A tryptophan lies one residue from the end of our target, a DUF721 domain-containing protein from Methylobacteriaceae, and offers a binder the broad face of its ring. Beside it are a short stretch of strand, some loops and helical surfaces rich in valine and leucine. The binder is a nanobody of 113 residues.

Target sequence: MTPAEIEAKVRGAHAEALGNRLMQRRRSSRIDDLVRDARLYGREAGADFARTHLGRLVDEAVGVAGCREGALELALHGSGHAALEGLAQALRDLTGLEVEVDGTTVRLSWA

Starting nanobody: EVQLVESGGGVVQPGGSLRLSCVASRITLRNHATAWYRQTPGNQRDWLATILVIGIPLYADSVKGRFTVSRDNAKNTVYLQMNSLRPEDTALYYCRDVKYNYWGQGTLVTVSS

Computed backbone of the complex, before any changes:
Amino acid sequence: MTPAEIEAKVRGAHAEALGNRLMQRRRSSRIDDLVRDARLYGREAGADFARTHLGRLVDEAVGVAGCREGALELALHGSGHAALEGLAQALRDLTGLEVEVDGTTVRLSWA
Amino acid sequence: EVQLVESGGGVVQPGGSLRLSCVASRITLRNHATAWYRQTPGNQRDWLATILVIGIPLYADSVKGRFTVSRDNAKNTVYLQMNSLRPEDTALYYCRDVKYNYWGQGTLVTVSS
Repeated sequence: MTPAEIEAKVRGAHAEALGNRLMQRRRSSRIDDLVRDARLYGREAGADFARTHLGRLVDEAVGVAGCREGALELALHGSGHAALEGLAQALRDLTGLEVEVDGTTVRLSWA
Repeated sequence: EVQLVESGGGVVQPGGSLRLSCVASRITLRNHATAWYRQTPGNQRDWLATILVIGIPLYADSVKGRFTVSRDNAKNTVYLQMNSLRPEDTALYYCRDVKYNYWGQGTLVTVSS
């Protein structure tokens, strides 16, 4: 194997590893951004948010459960209370988990 | 009313396997999250696993990779497959319906040589 072939192989492996790390990081930060930036008003908007983002919310719960946490908290500071209640009820129906609204926070519990 | 009945506990050697069952009446487990816990004397119940309505499992770190939770909707039953059992897994095992917070009576697992 020539020096140039060795270098190309190492560069390819490094680029792949970096891309994988960035993709994992982006997945995690996307749900935090979506929750933080959400501006939901009315019960149906909350329910629609749950249905639209269920896959990402469940992926976050799986990651958090591996870290010995028994719950996931969603801080929706820019959203109305009726929307938080609609979000919570839709999450209960879709996941079967306990879901509680406390102030501007929605808390999903599995433990 | 609602009843959850665990079964499948018993005595097994270290490294062995057991499958626990949780059979429900008067609720359809397809529409509920079901959880498994275990308890040793003098301690609080420890959460082990939960299977969501959508069929995705969540696991405590202590059992991840060794235990698998699953649901058979036709039998209205949730299972806990326990592999690579250790003496520390000796406990009374409970299933719980998360929505209504009902518990079964427990099934005893003893891991001993």

Every structure and outcome here is a prediction, with no experimental measurement behind it. Numbering runs sequentially along each chain and follows no antibody scheme. Substitutions are always in the nanobody, and each variant is made from the working design, the best one so far, and compared with it.

Q: Would Leu52→Ser + Ile54→Leu make the binder better?

A: Probably not; it is predicted to be far worse. Both positions are in CDR2, where Leu52 rests on the target's Val58 and Leu97, and Ile54 on its Leu54 and Val58. A small, polar serine plausibly leaves this oily patch poorly covered, though the reshaped side chain at 54 may share the blame.

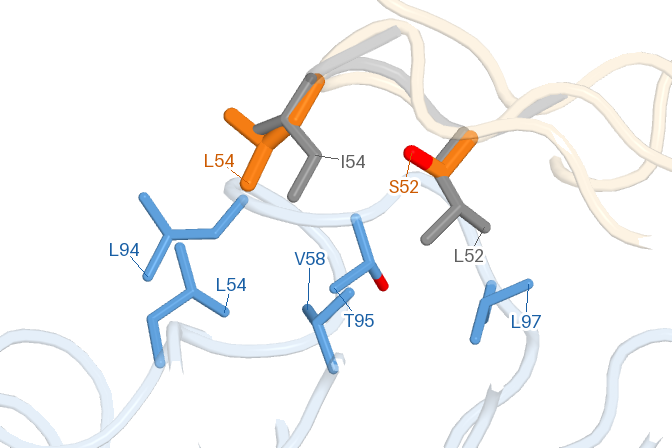
Leu52→Ser + Ile54→Leu near the target's Leu54, Val58 and Leu97, with old side chains gray, new ones orange and target residues blue. Throughout, dashed lines are the polar contacts of just the one model drawn; the text counts only contacts that most of the models share.

Q: Suppose someone swapped in Thr50→Glu + Leu52→Ile + Lys99→His. Would that be an upgrade?

A: No, it is computed to be a large downgrade. Thr50 in CDR2 lies against the target's Trp110 and hydrogen-bonds to its backbone, so glutamate may force a charge into a tight space. Isoleucine also reshapes position 52, while Lys99 in CDR3 only grazes the target's Gly96. No convincing complex emerges, and the three effects cannot be separated.

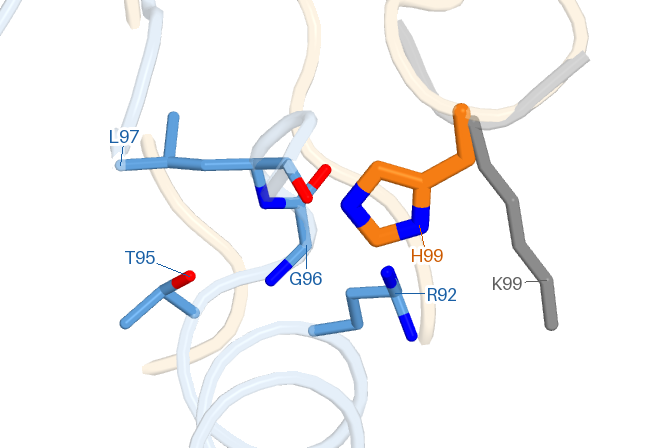
Lys99→His near the target's Arg92, Thr95 and Gly96.

Q: Should I prioritize Leu58→Thr + Val98→Met + Lys99→Arg when choosing which binders to make?

A: No, predicted binding falls sharply. Leu58 in CDR2 covers the target's Val62 and Trp110, and Val98 in CDR3 meets its Leu97 and Glu98. Threonine is shorter and more polar than leucine, a possible cause, but methionine and arginine alter CDR3 at the same time.

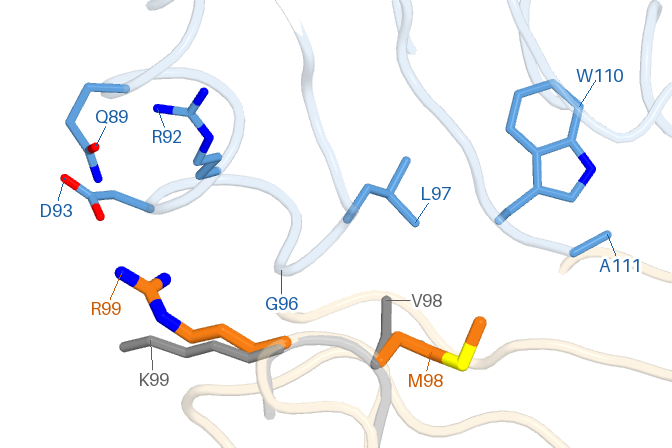
Val98→Met + Lys99→Arg near the target's Asp93, Gly96 and Leu97.

Q: Would Pro57→Trp + Val98→Asn strengthen the grip on the target?

A: No, the modelled grip is much weaker. Pro57 only brushes the target's Val62, but its ring restrains the backbone and may help shape CDR2. Asparagine, meanwhile, puts a short polar group where valine meets the target's Leu97. Either could be responsible.

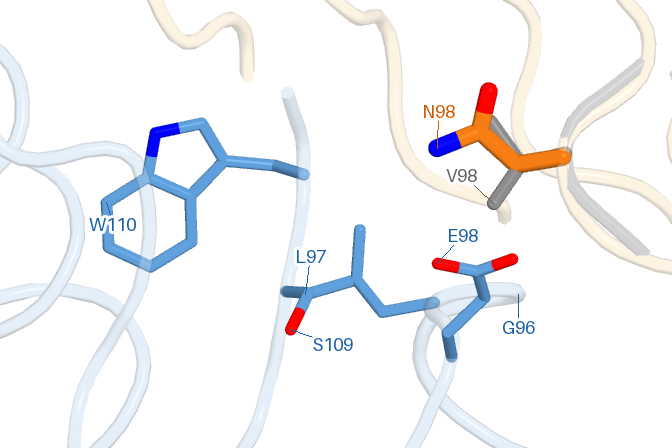
Val98→Asn near the target's Leu97, Glu98 and Trp110.

Q: Does Leu52→His + Leu58→Phe + Arg96→Asn cost us anything in binding?

A: Yes, a great deal of predicted binding is lost. Two CDR2 leucines that fit against the target's valines become rigid rings, and CDR3 gives up the charge that lets Arg96 form a salt bridge with the target's Glu98. With shape and charge both disturbed, we cannot single out a cause.

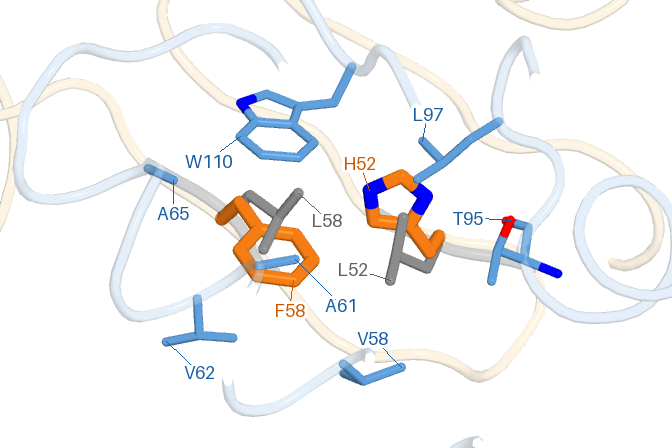
Leu52→His + Leu58→Phe near the target's Val58, Val62, Leu97 and Trp110.

Q: If we make Val98→Tyr + Lys99→Gln, do we lose affinity?

A: Yes, expected affinity drops steeply, and the nanobody finds no reliable placement. Tyrosine's stiff ring may not fit where valine meets the target's Leu97 and Glu98. Glutamine also removes a positive charge from the rim of the interface.

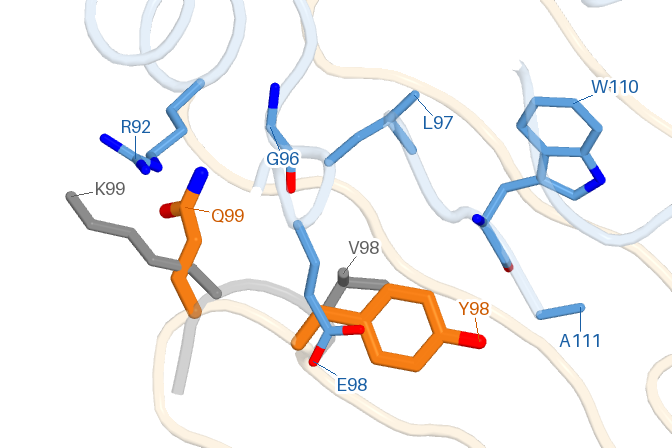
Val98→Tyr + Lys99→Gln near the target's Gly96, Leu97 and Glu98.

Q: Would Ala33→Trp improve the binder?

A: Probably not; the prediction is far worse, and here one substitution answers for it. Ala33 in CDR1 sits against the target's Gly96. A methyl group facing a glycine lets two backbones approach closely, and tryptophan likely pushes them apart.

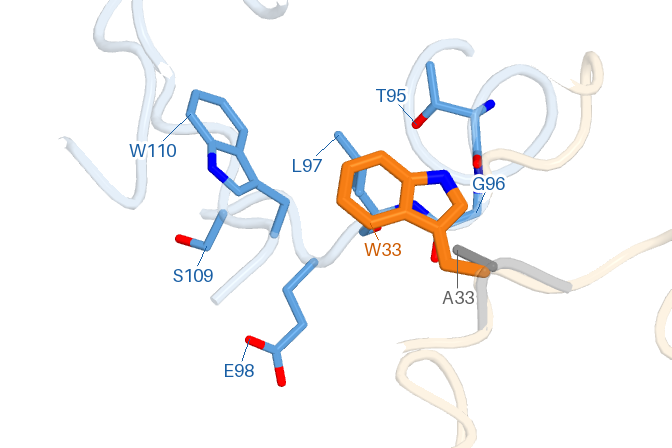
Ala33→Trp near the target's Thr95, Gly96 and Leu97.

Q: Suppose we swap in Gly55→Gln. Is that an upgrade for binding?

A: Yes, a predicted upgrade, and it becomes the working design. Neither glycine nor glutamine keeps a lasting contact with the target from this CDR2 position, but nearby Leu58 now also reaches the target's Ala61. Replacing a flexible glycine may settle the loop, although the contacts alone do not establish that.

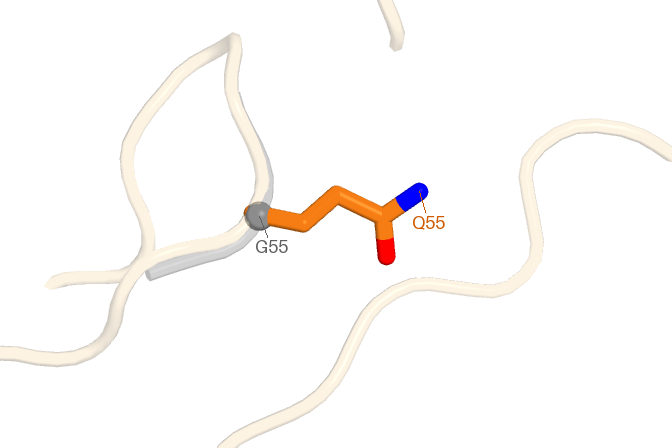
Gly55→Gln, with no target residue close enough to be drawn.

Q: Should Leu52→Gly + Ile54→Phe be a priority to make?

A: No, computed binding falls a long way. In the working design, Leu52 spans the target's Val58, Thr95 and Leu97, while Ile54 makes only glancing contacts. Glycine presumably leaves a hollow that a phenylalanine two positions along cannot fill, and the ring may bring crowding of its own.

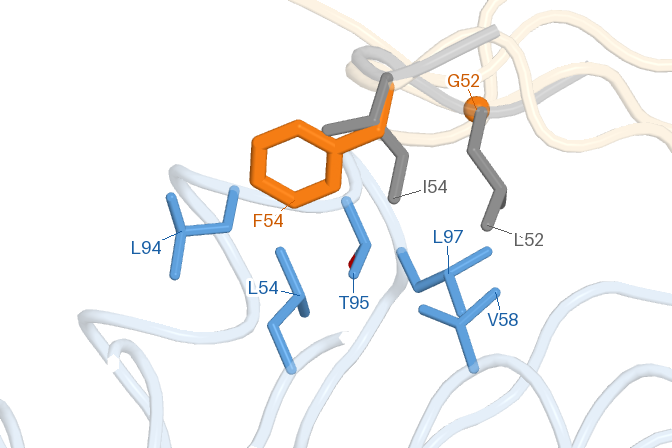
Leu52→Gly + Ile54→Phe near the target's Val58, Leu94, Thr95 and Leu97.

Q: Would Leu58→Gly tighten the nanobody's hold?

A: No, the predicted hold is far weaker. Leu58 bridges the target's helical Ala61 and Val62 and the ring of Trp110. Glycine removes that whole hydrophobic bridge and may loosen the loop too. Because it comes alone, this substitution shows that the leucine matters in its own right.

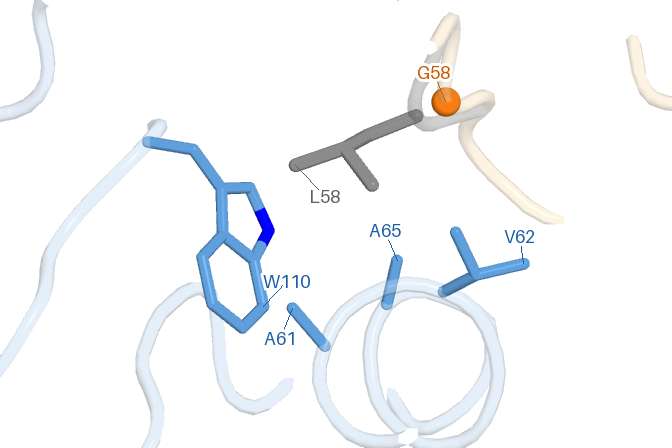
Leu58→Gly near the target's Ala61, Val62 and Trp110.

Q: Does Val53→Ile + Val98→Arg + Tyr100→Asp cost us any binding?

A: No, it gains predicted binding, and all three join the working design. In CDR2, Ile53 keeps valine's contacts with the target's Leu94 and Thr95, including the backbone hydrogen bond to Thr95, and extends to Gly96.

The larger rearrangement is in CDR3. Where Val98 leaned on the target's Leu97, Arg98 forms a salt bridge and a backbone hydrogen bond with its Glu98. The arginine also lies against the target's Ser109 and Trp110 and hydrogen-bonds to their backbone and that of Ala111. A long side chain with a positive, donor-rich tip suits this cluster of oxygens. The nanobody's Asn101 gains a hydrogen bond to Glu98 as well, while position 100 has no persistent contact before or after. Arginine is the tempting explanation, but this variant tests the three together.

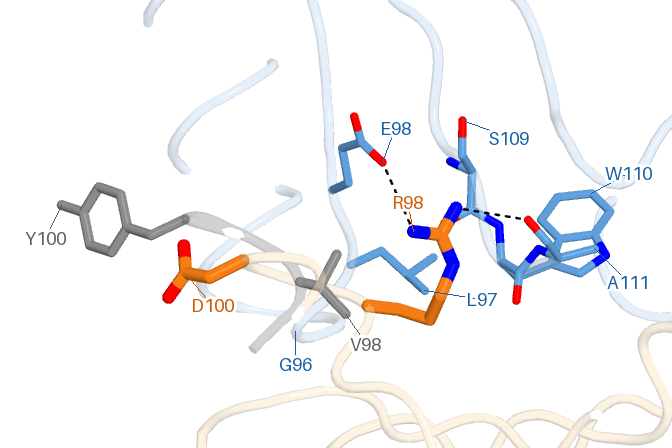
Val98→Arg + Tyr100→Asp near the target's Glu98, Ser109, Trp110 and Ala111.

Q: If we make Ile53→Ser + Arg98→Leu, do we lose affinity?

A: Yes, modelled affinity falls heavily. Serine offers little hydrophobic surface to the target's Leu94, Thr95 and Gly96. Leucine can supply neither arginine's salt bridge to the target's Glu98 nor its side-chain hydrogen bonds. Both losses may contribute.

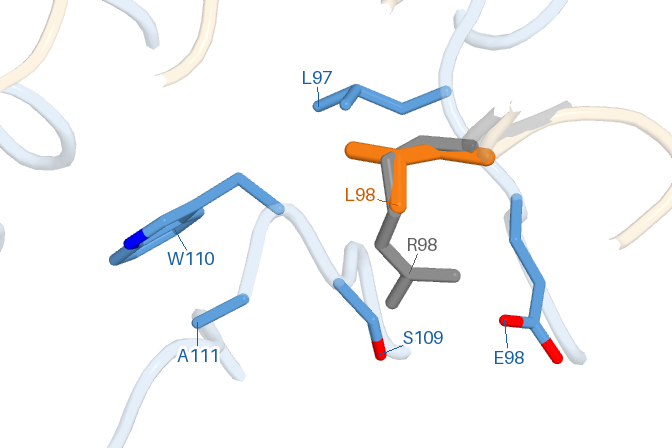
Arg98→Leu near the target's Glu98, Ser109, Trp110 and Ala111.

Q: Would Leu58→Asn + Tyr59→Trp + Arg96→Ser make a better binder?

A: Probably not; it is predicted to be much worse. Leu58 now covers the target's Ala61, Val62, Ala65 and Trp110, a nonpolar surface ill suited to asparagine. Tyr59 in CDR2 only skims the target's Ala65 and Gly66, and Arg96 its Ala111. Given what glycine does at 58, losing leucine is the leading suspect, without clearing the other two.

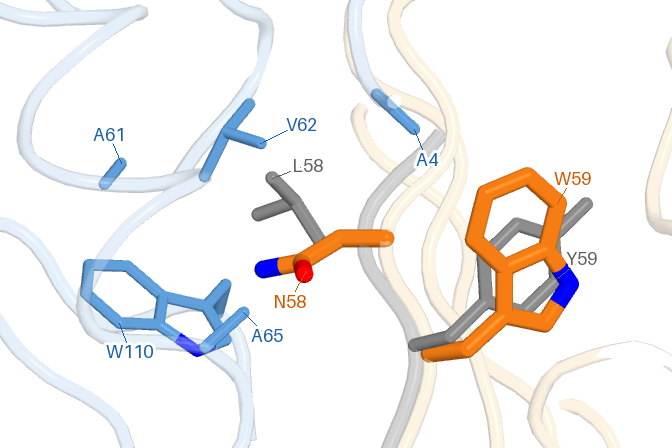
Leu58→Asn + Tyr59→Trp near the target's Val62, Ala65 and Trp110.

Q: Suppose someone swapped in Ile54→Val. Would that be an upgrade?

A: No, the prediction is more of a wash, so the working design keeps isoleucine. Ile54 lightly touches the target's Leu54, Val58 and Leu94, and valine retains only the slight contact with Leu94. Those outer contacts apparently contribute little.

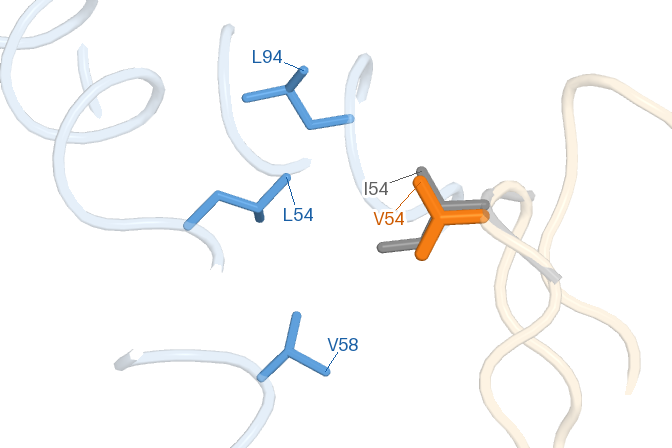
Ile54→Val near the target's Leu54, Val58 and Leu94.

Q: Should I prioritize Arg98→Ser?

A: No, expected binding falls sharply. Serine merely grazes the target's Gly96 and Glu98, and arginine's salt bridge and hydrogen bonds are gone. The damage spreads: the framework's Tyr37 leaves the target's Ala111, and Asn101 loses its bond to Glu98. This single substitution shows how much the working design depends on Arg98, which seems to hold neighbouring contacts in place.

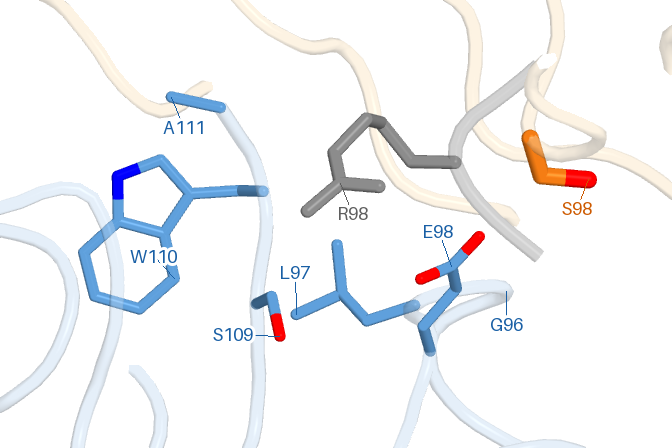
Arg98→Ser near the target's Gly96, Glu98, Trp110 and Ala111.

Q: Would His32→Arg + Ile54→Val strengthen the grip?

A: Yes, predicted binding strengthens, and both are carried forward. His32 in CDR1 brushes the target's Gly96, whereas arginine makes no regular contact, and Val54 again just reaches the target's Leu94. Leu52 picks up contact with the target's Thr95, while Asn101 loses its hydrogen bond to Glu98. Since valine alone changes little, the gain points to Arg32, at least alongside Val54, though the contacts do not explain why.

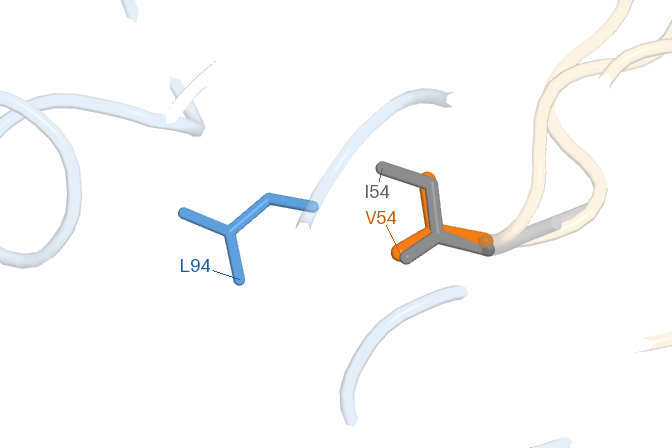
Ile54→Val near the target's Leu94.

That variant is the best overall, predicted to bind far better than the start, with a confidently modelled interface. It carries His32→Arg + Val53→Ile + Ile54→Val + Gly55→Gln + Val98→Arg + Tyr100→Asp.

Final nanobody: EVQLVESGGGVVQPGGSLRLSCVASRITLRNRATAWYRQTPGNQRDWLATILIVQIPLYADSVKGRFTVSRDNAKNTVYLQMNSLRPEDTALYYCRDRKDNYWGQGTLVTVSS

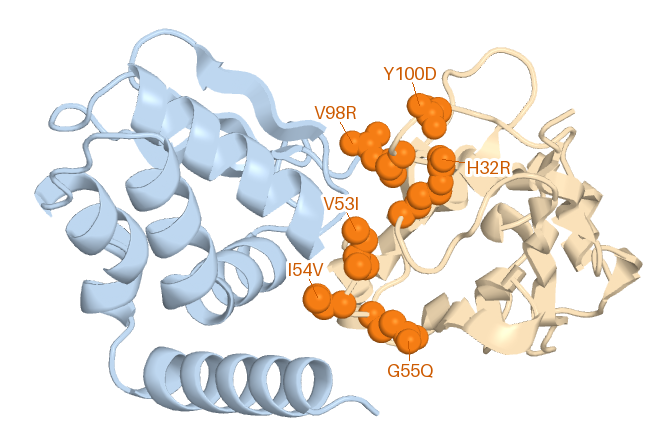
The whole final complex, with the target pale blue, the nanobody pale orange and side chains that differ from the start as orange spheres.

So what does this target want? The predictions favor aliphatic side chains in CDR2 over its hydrophobic face. Leu58 covers the target's Ala61, Val62, Ala65 and Trp110, and Leu52 its Val58, Thr95 and Leu97. Ile56 adds contact with the target's Val58, and Ile53 lies along Leu94 to Gly96, pairing backbones with Thr95.

Around the target's tail, they favor hydrogen bonding and positive charge. The nanobody's Trp47 and Thr50 bond to the backbone of Trp110, and its Tyr37 rests on Ala111. Its Arg96 and Arg98 both pair with the target's Glu98, and Arg98 also bonds to the backbone of Ser109 and Ala111. Position 54 accepts isoleucine or valine, while Gln55 and Arg32 appear to help indirectly.

The clearest things to avoid are bulk at position 33, where alanine faces the target's Gly96, stripping the side chain from Leu58, and shortening Arg98 to serine. Replacing Leu52 also looks risky, although every variant that does so carries other substitutions too.